# Editing an antibody Fv against a DUF86 domain-containing protein

The surface covered by this antibody Fv is a mostly helical face of a DUF86 domain-containing protein from the Microgenomates group. A helical stretch near the N-terminus mixes nonpolar side chains with acidic and basic ones, a second helix adds a largely hydrophobic patch, and the C-terminal loop lies at the edge of the site. None of these binders has been made or assayed; structures and outcomes alike are computed.

Target sequence: MTQLDNVDKIVLRLDKLKEFVKELKTYQNTTKEELEEDFKTAAMVDRFLELACESVLDISRLVVTDQRLKIPEDSKGYISALGKAGILEEKFAEEFSKIAGFRNILVHMYLDIDYGEVADKINNKLGDFEKFSQQIAKFYELRAKN

Starting Fv: VH: QVQLQESGPGLVKPSETLSLTCTVSGFPVSESSWHWVRQAPGKGLEWLGVITFIERTHYNTPFTSRLTISVDTSKNQFSLKLSSVTAADTAVYYCARLFPILDVHWGQGTLVTVSS VL: EIVLTQSPDFQSVTPKEKVTITCRASQSVGTDLHWYQQKPDQSPKLLIKHASILESGIPSRFSGSGSGTDFTLTINSLEAEDAATYYCQQDDEYPFTFGQGTKLEIK

Folding the sequences together gives this model.
């Protein structure tokens, strides 16, 4: 009871990811041009996207450890490993693993941020974060029932 | 709109079990994590524990041997049982949803007095 | 377990003055630090989330800052209605913990 196991850490991060996605949804319908012209809005969207991407990567690392999967060579590989293990749908995991590169741009390369891609993410791709959450939660719910 | 309402006896005898229920309206109890927090008269807030949306529990260290949190999806409720109570367990008990951005909700709180 | 230590425990303040309350965590919580206001016989009310983000409906005289281990809640130009007890709370890891509280009174 005094030690937090990997499942408890995963569940806490899933709750946080849901929170970040919910906040990002309040910015839906924001255009590339609005993001380029309103630095306050862009800063909030960039920050919540960064937090959402980092949550996905943190959860993926925790699941790899919890399930004793082979540790991959890079952050992108953590998401792909979940696909290969059948925890995520494999085609989805391959495409979604690209958020590792996107997160790096948000954190380290702020002058290179493509607000066309940011707009696309908040308007068209928030469902991918929800799909990730649902598959991880489903995997652990099935195990919890036994 | 999510609403939480505590219910249960306001008076419990020492050595018995304190039992409270939180009724959740406006949101499926199965789709969130739910918390219990208490506050002794004149004292600060004390986090007791959580039942997660995958029905795992985590209890604050002093309560691990005495506390049970459970969920009843058919009634859209979650519950607290605290065994072997003493006067030190007299407090206002809150049920809560602790989403820190937009959906933090607290029940109104219910005072439970432990007395002979 | 992450211990949150608030300062001061109590402060009596003249209206319209600036008030600063601090919260120090025993280990880094990143920005997973939140501030609540509680008036007598009421449930806690969320003021500040993620260290610095003002909750909807909260007056702009409230602000928060900090990250890691050191956090500050600021009330610019205190109003009579701000007399309450203030708590910091972390949700970086279980168990969630609260600071011991800071009681503000109005002179």
């Amino acid at each position: 009871m005094t030690q937090l196991d990997n499942v408890d850490k995963i569940v806490l991060r899933l709750d946080k990811l849901k929170e970040f996605v919910k906040e990002l949804k309040t910015y839906q319908n924001t255009t590339k041009e609005e993001l380029e012209e309103d630095f306050k809005t862009a800063a909030m969207v960039d920050r919540f996207l960064e937090l959402a991407c980092e949550s996905v990567l943190d959860i993926s690392r925790l699941v790899v450890t919890d399930q004793r999967l082979k540790i991959p060579e890079d952050s992108k590989g953590y998401i792909s490993a979940l696909g290969k293990a059948g925890i995520l749908e494999e085609k989805f995991a391959e495409e979604f693993s690209k958020i590792a590169g996107f997160r790096n741009i948000l954190v380290h390369m702020y002058l290179d941020i493509d607000y066309g891609e940011v707009a696309d993410k908040i308007n068209n791709k928030l469902g991918d974060f929800e799909k990730f959450s649902q598959q991880i939660a489903k995997f652990y719910e099935l195990r919890a029932k036994n | 709109q999510v609403q939480l309402q505590e219910s249960g006896p306001g008076l419990v005898k020492p050595s018995e079990t304190l039992s409270l229920t939180c009724t959740v309206s406006g949101f499926p109890v199965s789709e969130s994590s739910w918390h219990w927090v208490r506050q002794a008269p004149g004292k600060g807030l004390e986090w007791l524990g959580v039942i997660t949306f995958i029905e795992r529990t985590h209890y604050n260290t002093p309560f691990t041997s005495r506390l049970t949190i459970s969920v009843d999806t058919s009634k859209n409720q979650f519950s607290l049982k605290l065994s072997s109570v003493t006067a030190a367990d007299t407090a206002v008990y809150y049920c809560a949803r602790l989403f820190p951005i937009l959906d933090v909700h607290w029940g109104q709180g219910t005072l439970v007095t432990v007395s002979s | 377990e992450i211990v949150l230590t608030q300062s001061p425990d109590f402060q009596s303040v003249t209206p319209k003055e600036k008030v600063t309350i601090t919260c120090r965590a025993s280990q880094s919580v990143g920005t997973d630090l939140h501030w609540y206001q509680q008036k007598p016989d009421q449930s806690p009310k969320l003021l500040i989330k993620h260290a610095s983000i003002l909750e909807s409906g909260i007056p702009s005289r409230f602000s928060g800052s900090g990250s890691g281990t050191d956090f500050t809640l600021t009330i610019n130009s205190l109003e009579a209605e701000d007399a309450a007890t203030y708590y910091c709370q972390q949700d970086d890891e279980y168990p969630f913990t609260f600071g011991q509280g800071t009681k503000l009174e109005i002179k």

Binder residues carry the prefix H: (heavy chain) or L: (light chain), and target residues carry none. Numbering runs sequentially along each chain and follows no antibody scheme. Each mutant is built from, and compared with, the best design so far, called the incumbent.

## Mutant 1: L:Y94I

If L:Y94I goes ahead, the incumbent is predicted to remain the better binder. L:Tyr94, in CDR-L3, rests against Leu12, and a smaller, branched isoleucine may cover that leucine less well. The mutant cannot be placed reliably on the target, so this is only an inference. Tyrosine stays.

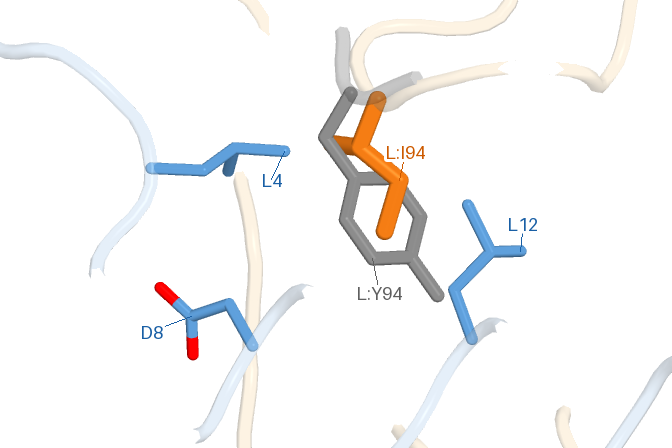
L:Y94I beside Leu4, Asp8 and Leu12, with the old side chain in gray, the new one in orange and target residues in blue. Here and below, any dashes link polar atoms that lie close in one sampled model; the discussion ignores those that don't recur across predictions.

## Mutant 2: H:R56V

Our model suggests that H:R56V greatly hinders recognition of the target. H:Arg56, in CDR-H2, forms salt bridges with Asp5 and Asp8. Valine has neither the charge nor the reach to replace them, which probably explains why no dependable binding mode emerges. The edit is discarded.

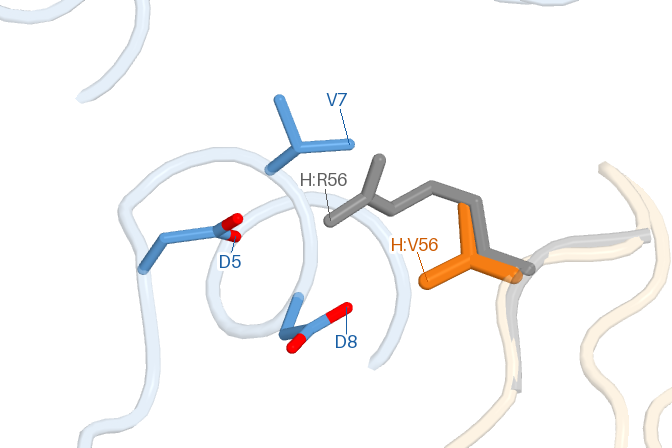
H:R56V laid onto the incumbent's pose, near Asp5, Val7 and Asp8.

## Mutant 3: H:F53N, H:D103E and L:D91W

It seems that H:F53N, H:D103E and L:D91W together are highly unfavorable to predicted binding. In the incumbent, H:Phe53 lies against Val11 and Asp15, H:Asp103 pairs with Lys22, and L:Asp91 holds Lys16 through a salt bridge and a backbone hydrogen bond. The mutant's placement is uncertain. Losing the ring over Val11 or the charge beside Lys16 could be costly, but the effects cannot be separated. None of the edits is kept.

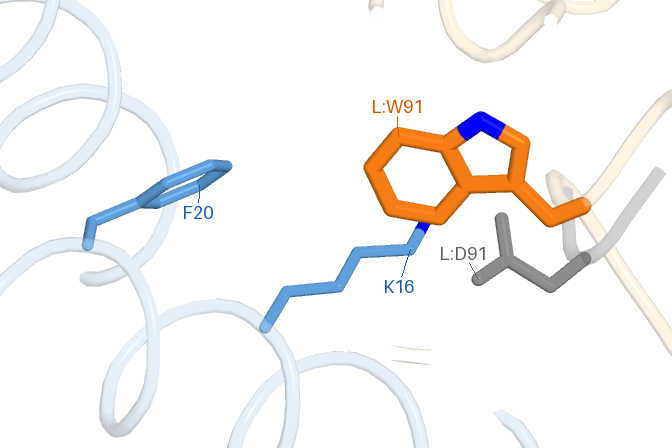
L:D91W with Lys16 and Phe20.

## Mutant 4: L:D92Y

Judged against the incumbent, the L:D92Y mutant's modelled hold on the target is firmer. L:Asp92, in CDR-L3, makes a backbone hydrogen bond to Arg13. Tyrosine preserves it and also packs against the arginine. An aromatic ring suits arginine's long chain and flat guanidinium group, so the added contact plausibly explains the gain. This mutant becomes the incumbent.

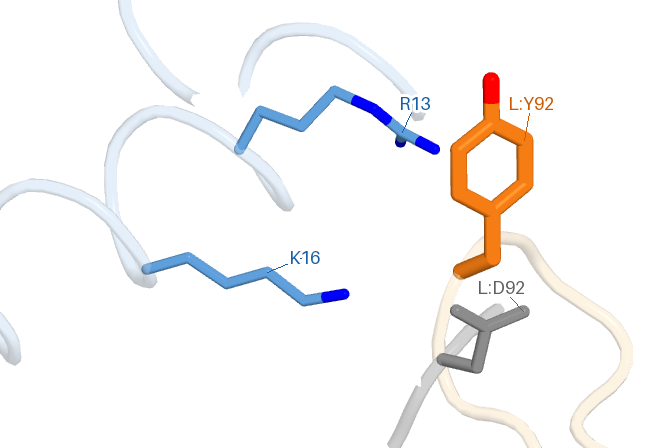
L:D92Y with Arg13 and Lys16.

## Mutant 5: H:I54F, L:D32L and L:F96H

Following H:I54F, L:D32L and L:F96H, the Fv is expected to bind far more weakly. Beforehand, H:Ile54 grazes Arg143, L:Asp32 forms a salt bridge with Lys16, and L:Phe96 sits against Leu12. Afterward, there is no trustworthy structure to inspect. Added bulk, a lost charge pair or a polar ring beside leucine might each contribute. The incumbent stands.

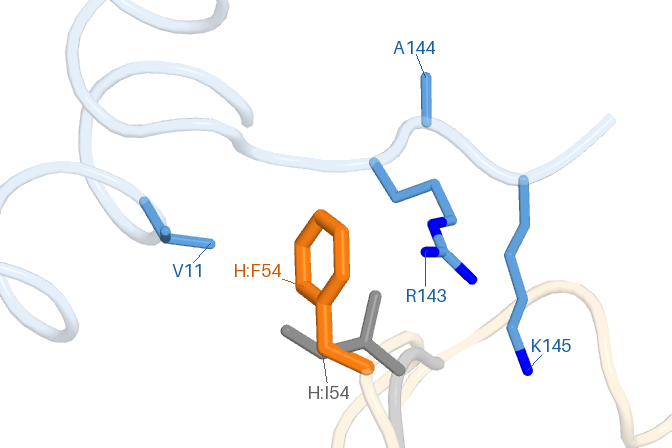
H:I54F laid onto the incumbent's pose, near Val11, Arg143 and Lys145.

## Mutant 6: H:S32Y, H:I54T and H:F99I

If H:S32Y, H:I54T and H:F99I go ahead, the incumbent is predicted to be outperformed by a wide margin. In CDR-H1, H:Ser32 has no lasting contact, whereas the longer tyrosine reaches Lys22 with a hydrogen bond. In CDR-H2, H:Thr54 exchanges isoleucine's faint touch on Arg143 for packing against Val11 and Leu142. In CDR-H3, H:Ile99 keeps phenylalanine's contacts with Asp15 and Lys16 but gives up Leu12.

Elsewhere, H:Thr52 gains contact with Val11, H:Phe53 with Leu14 and H:Arg56 with Val7, while H:Pro100 loses its packing against Glu19. CDR-H2 appears to seat more closely, although no single edit can take the credit. All three are carried forward.

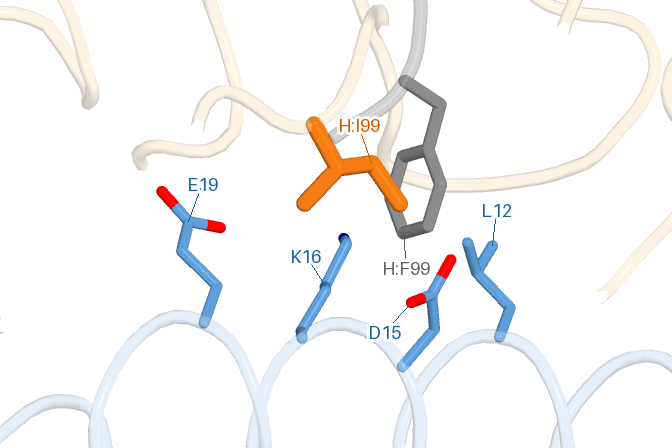
H:F99I with Leu12, Asp15, Lys16 and Glu19.

## Mutant 7: H:Y32F

Our model suggests that H:Y32F severely hinders recognition. Removing the hydroxyl abolishes the hydrogen bond to Lys22, and the Fv shifts so that the ring meets Leu12. H:Thr54 leaves Leu142, and the salt bridges from H:Glu55 to Arg143 and from H:Arg97 to Asp15 disappear. A hydroxyl held at the end of a long side chain seems to help keep this interface in register. Tyrosine is retained.

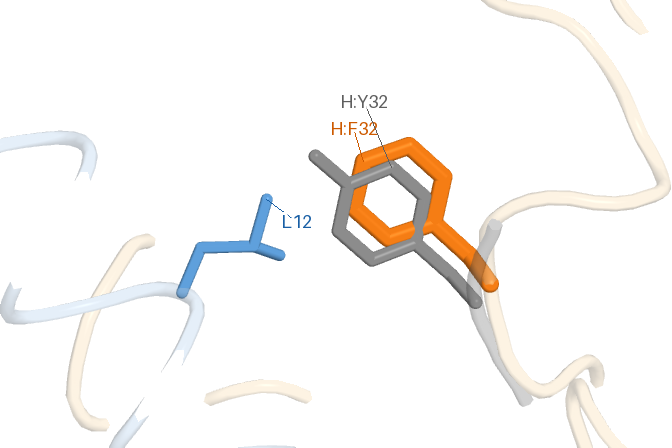
H:Y32F beside Leu12, with the incumbent laid onto the new pose.

## Mutant 8: H:S30D

It seems that H:S30D, when placed in the incumbent, is of little consequence for predicted binding. H:Ser30 only brushes Lys145, while aspartate packs against it and forms a salt bridge. A charge pair on a terminal loop may gain little over contact with water. The incumbent keeps its serine.

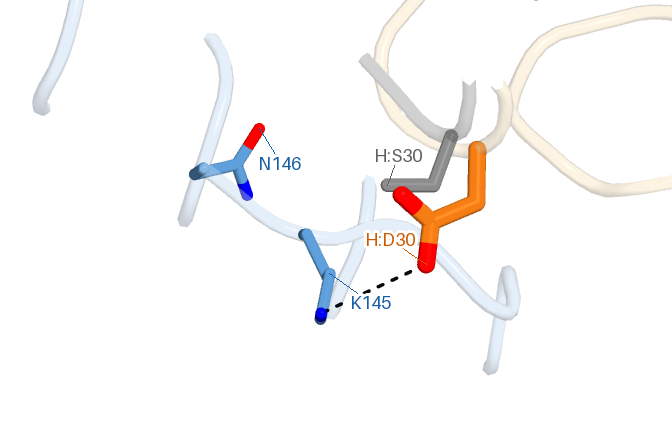
H:S30D with Lys145 and Asn146.

## Mutant 9: H:Y32L, H:F53L and L:Y94L

Judged against the incumbent, the mutant carrying H:Y32L, H:F53L and L:Y94L has a much looser computed hold. Leucine cannot reproduce the hydrogen bond from H:Tyr32 to Lys22. It may also fit less well than H:Phe53 against Val11, Leu14 and Asp15, or L:Tyr94 against Leu12. The complex is too uncertain to show which matters most, and the aromatic residues all stay.

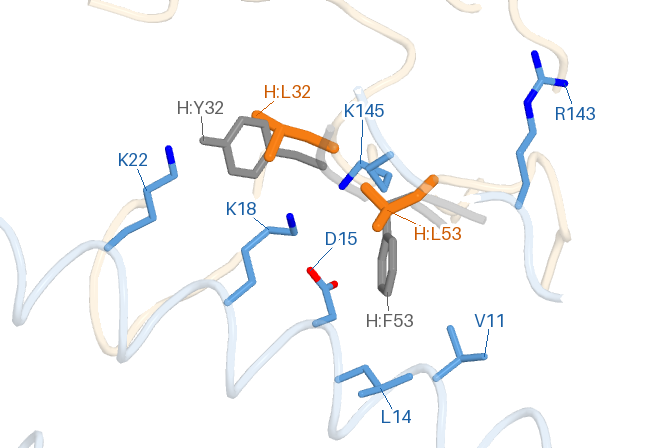
H:F53L and H:Y32L laid onto the incumbent's pose, near Val11, Leu14, Asp15 and Lys22.

## Mutant 10: H:S30L, H:P100K and L:Y94I

Following H:S30L, H:P100K and L:Y94I, predicted binding is much weaker. H:Leu30 skims Arg143 where serine skims Lys145, and H:Lys100, like proline, scarcely meets Glu19, gaining no salt bridge. L:Ile94 contacts Leu4 instead of Leu12. H:His58 also picks up Leu4, while H:Arg56 loses Val7. Since L:Y94I alone is unfavorable in the starting design, it may account for part of the loss. The edits are dropped.

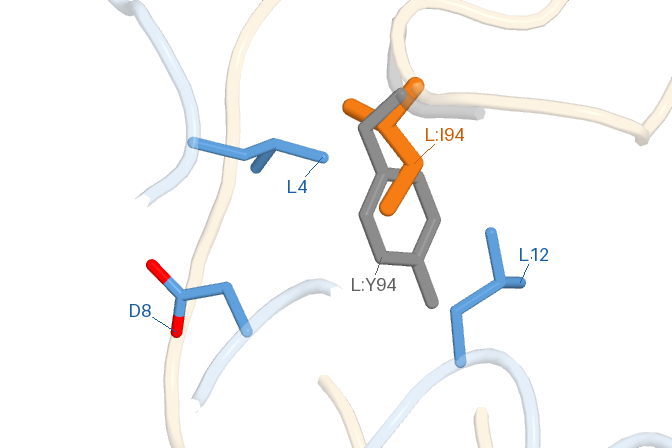
L:Y94I with Leu4, Asp8 and Leu12.

## Mutant 11: H:F53H, H:E55D and H:R97E

If H:F53H, H:E55D and H:R97E go ahead, the incumbent is expected to be by far the better binder. H:Phe53 covers Val11, Leu14 and Asp15, H:Glu55 pairs with Arg143, and H:Arg97 pairs with Asp15. None of their replacements keeps a stable contact. The Fv shifts, separating H:Ser33 from Asp15, and H:Thr52 and H:Thr54 from Val11. Charge reversal beside Asp15 is a plausible contributor, though it is not tested alone. The incumbent is unchanged.

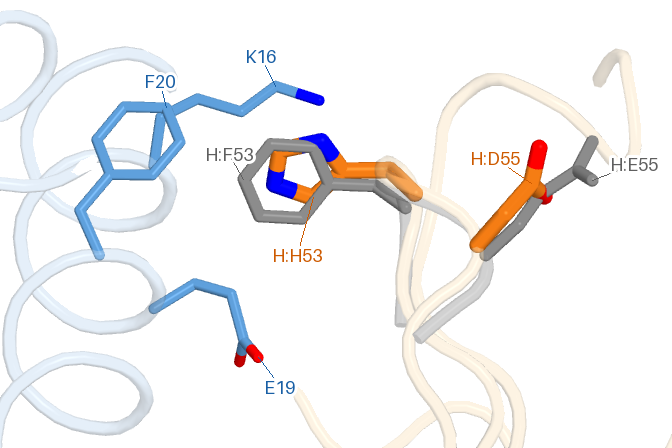
H:F53H and H:E55D near Lys16, Glu19 and Phe20, with the incumbent laid onto the new pose.

## Mutant 12: H:E31Q

Our model suggests that H:E31Q hinders recognition. H:Glu31 lies against Lys145, whereas glutamine just grazes Lys16 in a different binding orientation. The negative charge may help orient CDR-H1 toward the basic C-terminal loop, but the local contacts do not explain so large a rearrangement. Glutamate stays.

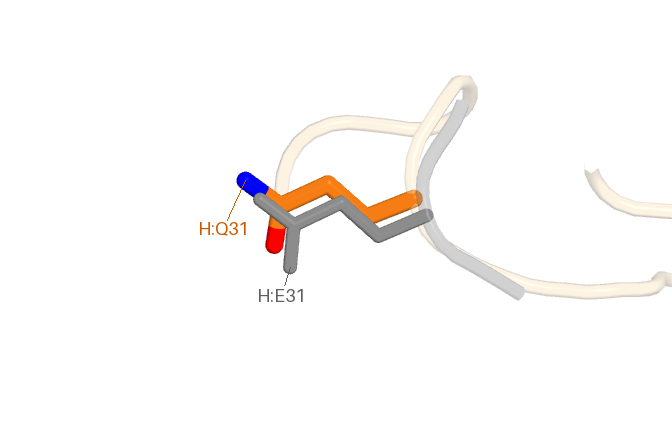
H:E31Q with the incumbent laid onto the new pose and no target residue near enough to draw.

## Mutant 13: L:D32W

It seems that L:D32W is unfavorable to modelled binding. In CDR-L1, the salt bridge from L:Asp32 to Lys16 gives way to tryptophan packing against Lys16 and Leu51, and the Fv shifts. H:Glu31 gains a salt bridge with Lys22, H:Thr52 moves from Val11 to Asp15, H:Phe53 trades Leu14 for Lys18, and H:Ser33 loses its hydrogen bond to Asp15. The new contacts apparently fail to repay those lost, and aspartate is kept.

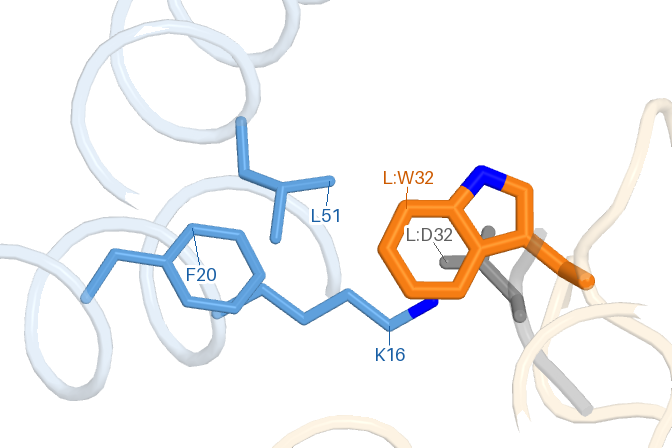
L:D32W with Lys16, Phe20 and Leu51.

## Mutant 14: H:E31R, H:I99K and L:D32R

Judged against the incumbent, the mutant with H:E31R, H:I99K and L:D32R has a far looser predicted hold. Each original residue meets a lysine: H:Glu31 touches Lys145, H:Ile99 lies across Asp15 and Lys16, and L:Asp32 pairs with Lys16. Positive charges here probably cause repulsion, although no credible complex is available to confirm it. All three edits are rejected.

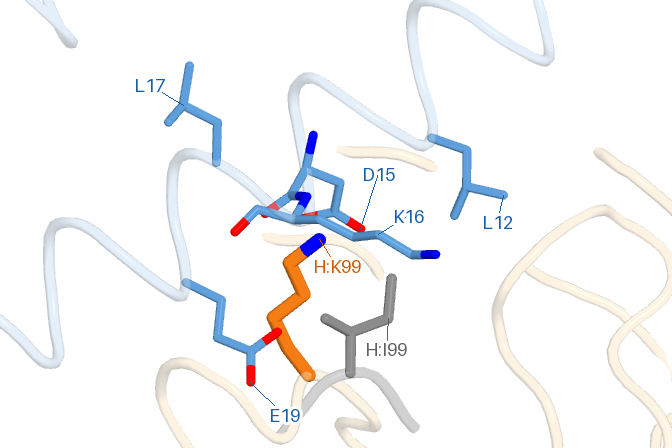
H:I99K laid onto the incumbent's pose, near Leu12, Asp15, Lys16 and Glu19.

## Mutant 15: H:S30E, L:T31D and L:I53V

Following H:S30E, L:T31D and L:I53V, the Fv is computed to bind much more weakly. H:Glu30 loses serine's slight touch on Lys145, while L:Asp31 replaces threonine's hydrogen bond to Arg47 with a salt bridge. In CDR-L2, L:Ile53 nestles against Met44, Arg47 and Phe48, but the shorter valine makes no persistent contact. The lost packing may outweigh the new charge pair, though no edit is isolated. None is adopted.

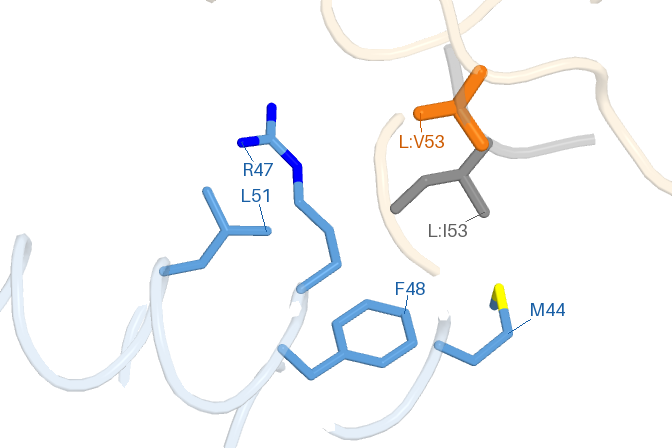
L:I53V with Met44, Arg47, Phe48 and Leu51.

## Mutant 16: L:I53K

If L:I53K goes ahead, the incumbent is predicted to remain much the better binder. Lysine keeps isoleucine's contacts with Met44 and Phe48 but loses Arg47. Farther away, H:Phe53 gains Lys18 and H:Thr54 loses Val11. A positive charge is probably ill suited to a nonpolar patch bordered by arginine. Isoleucine stays.

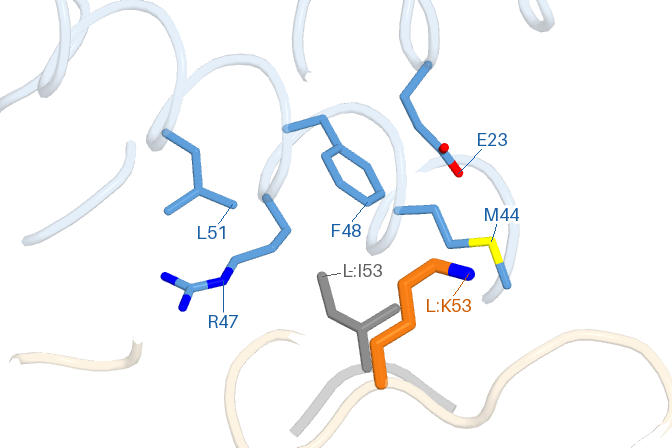
L:I53K with Glu23, Met44, Arg47 and Phe48.

## Mutant 17: H:Y32L, H:T54E and H:I101L

Our model suggests that H:Y32L, H:T54E and H:I101L together greatly hinder recognition. The Fv adopts a different orientation. H:Leu32 lacks the hydrogen bond to Lys22 and brushes Leu12, H:Glu54 exchanges Val11 and Leu142 for glancing contacts with Phe20 and Leu51, and H:Leu101 meets Leu14 instead of Glu19. The missing hydroxyl recalls H:Y32F, but the other edits may also contribute. The incumbent is retained.

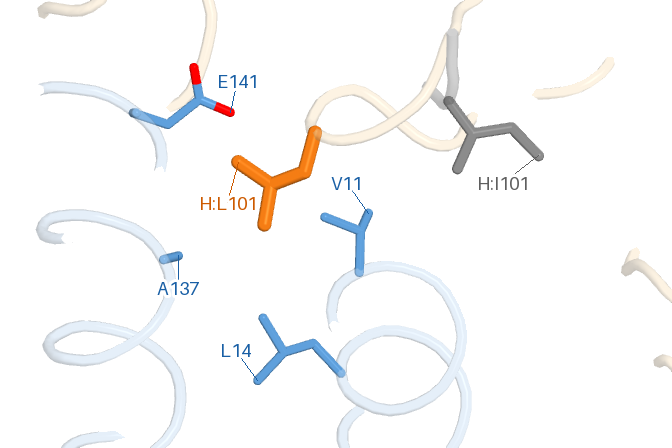
H:I101L near Val11, Leu14, Ala137 and Glu141, with the incumbent laid onto the new pose.

## The combined edits: L:D92Y, H:S32Y, H:I54T and H:F99I

The best design overall is mutant 6, which carries these four edits. It is predicted to bind far better than the starting Fv, and its interface is modelled with confidence.

Final Fv: VH: QVQLQESGPGLVKPSETLSLTCTVSGFPVSEYSWHWVRQAPGKGLEWLGVITFTERTHYNTPFTSRLTISVDTSKNQFSLKLSSVTAADTAVYYCARLIPILDVHWGQGTLVTVSS VL: EIVLTQSPDFQSVTPKEKVTITCRASQSVGTDLHWYQQKPDQSPKLLIKHASILESGIPSRFSGSGSGTDFTLTINSLEAEDAATYYCQQDYEYPFTFGQGTKLEIK

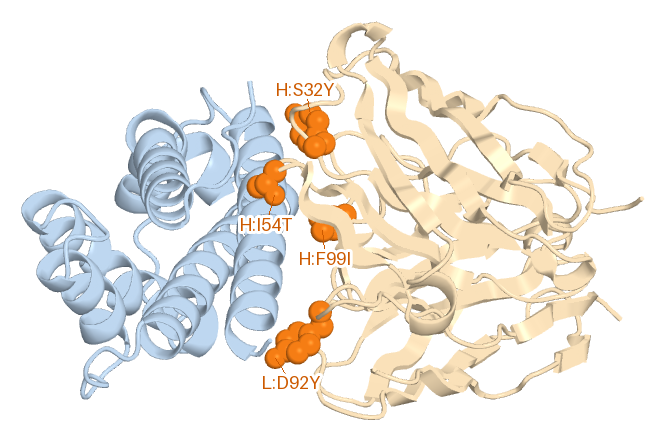
The final complex, with the target in pale blue, the binder in pale orange and side chains that differ from the start as orange spheres.

## What this target wants from a binder

The predictions favor complementary charges along the N-terminal helical stretch. Single edits support an arginine, H:Arg56, facing Asp8 and an acid, L:Asp32, facing Lys16. The pairings of L:Asp91 with Lys16 and H:Arg97 with Asp15 fit the same pattern, although they are changed only in combination. Near the C-terminal loop, H:Glu31 is preferred to its neutral amide.

They also favor tyrosines with distinct roles: H:Tyr32 offers its hydroxyl to Lys22, L:Tyr92 lies beside Arg13, and L:Tyr94 covers Leu12. The patch at Met44 and Phe48 appears to want an uncharged side chain with the reach of L:Ile53. With less direct support, H:Phe53 and the compact H:Thr54 suit the surface around Val11, and H:Ile99 suits Asp15 and Lys16.

The predictions argue against placing positive charge near Lys16 or Arg47, exchanging the charge pair at Lys16 for bulk, and removing the hydroxyl of H:Tyr32. An extra salt bridge at the rim brings no clear benefit, and every mutant seen to move the Fv fares worse. The favored edits add packing or hydrogen bonds while leaving the binding orientation intact.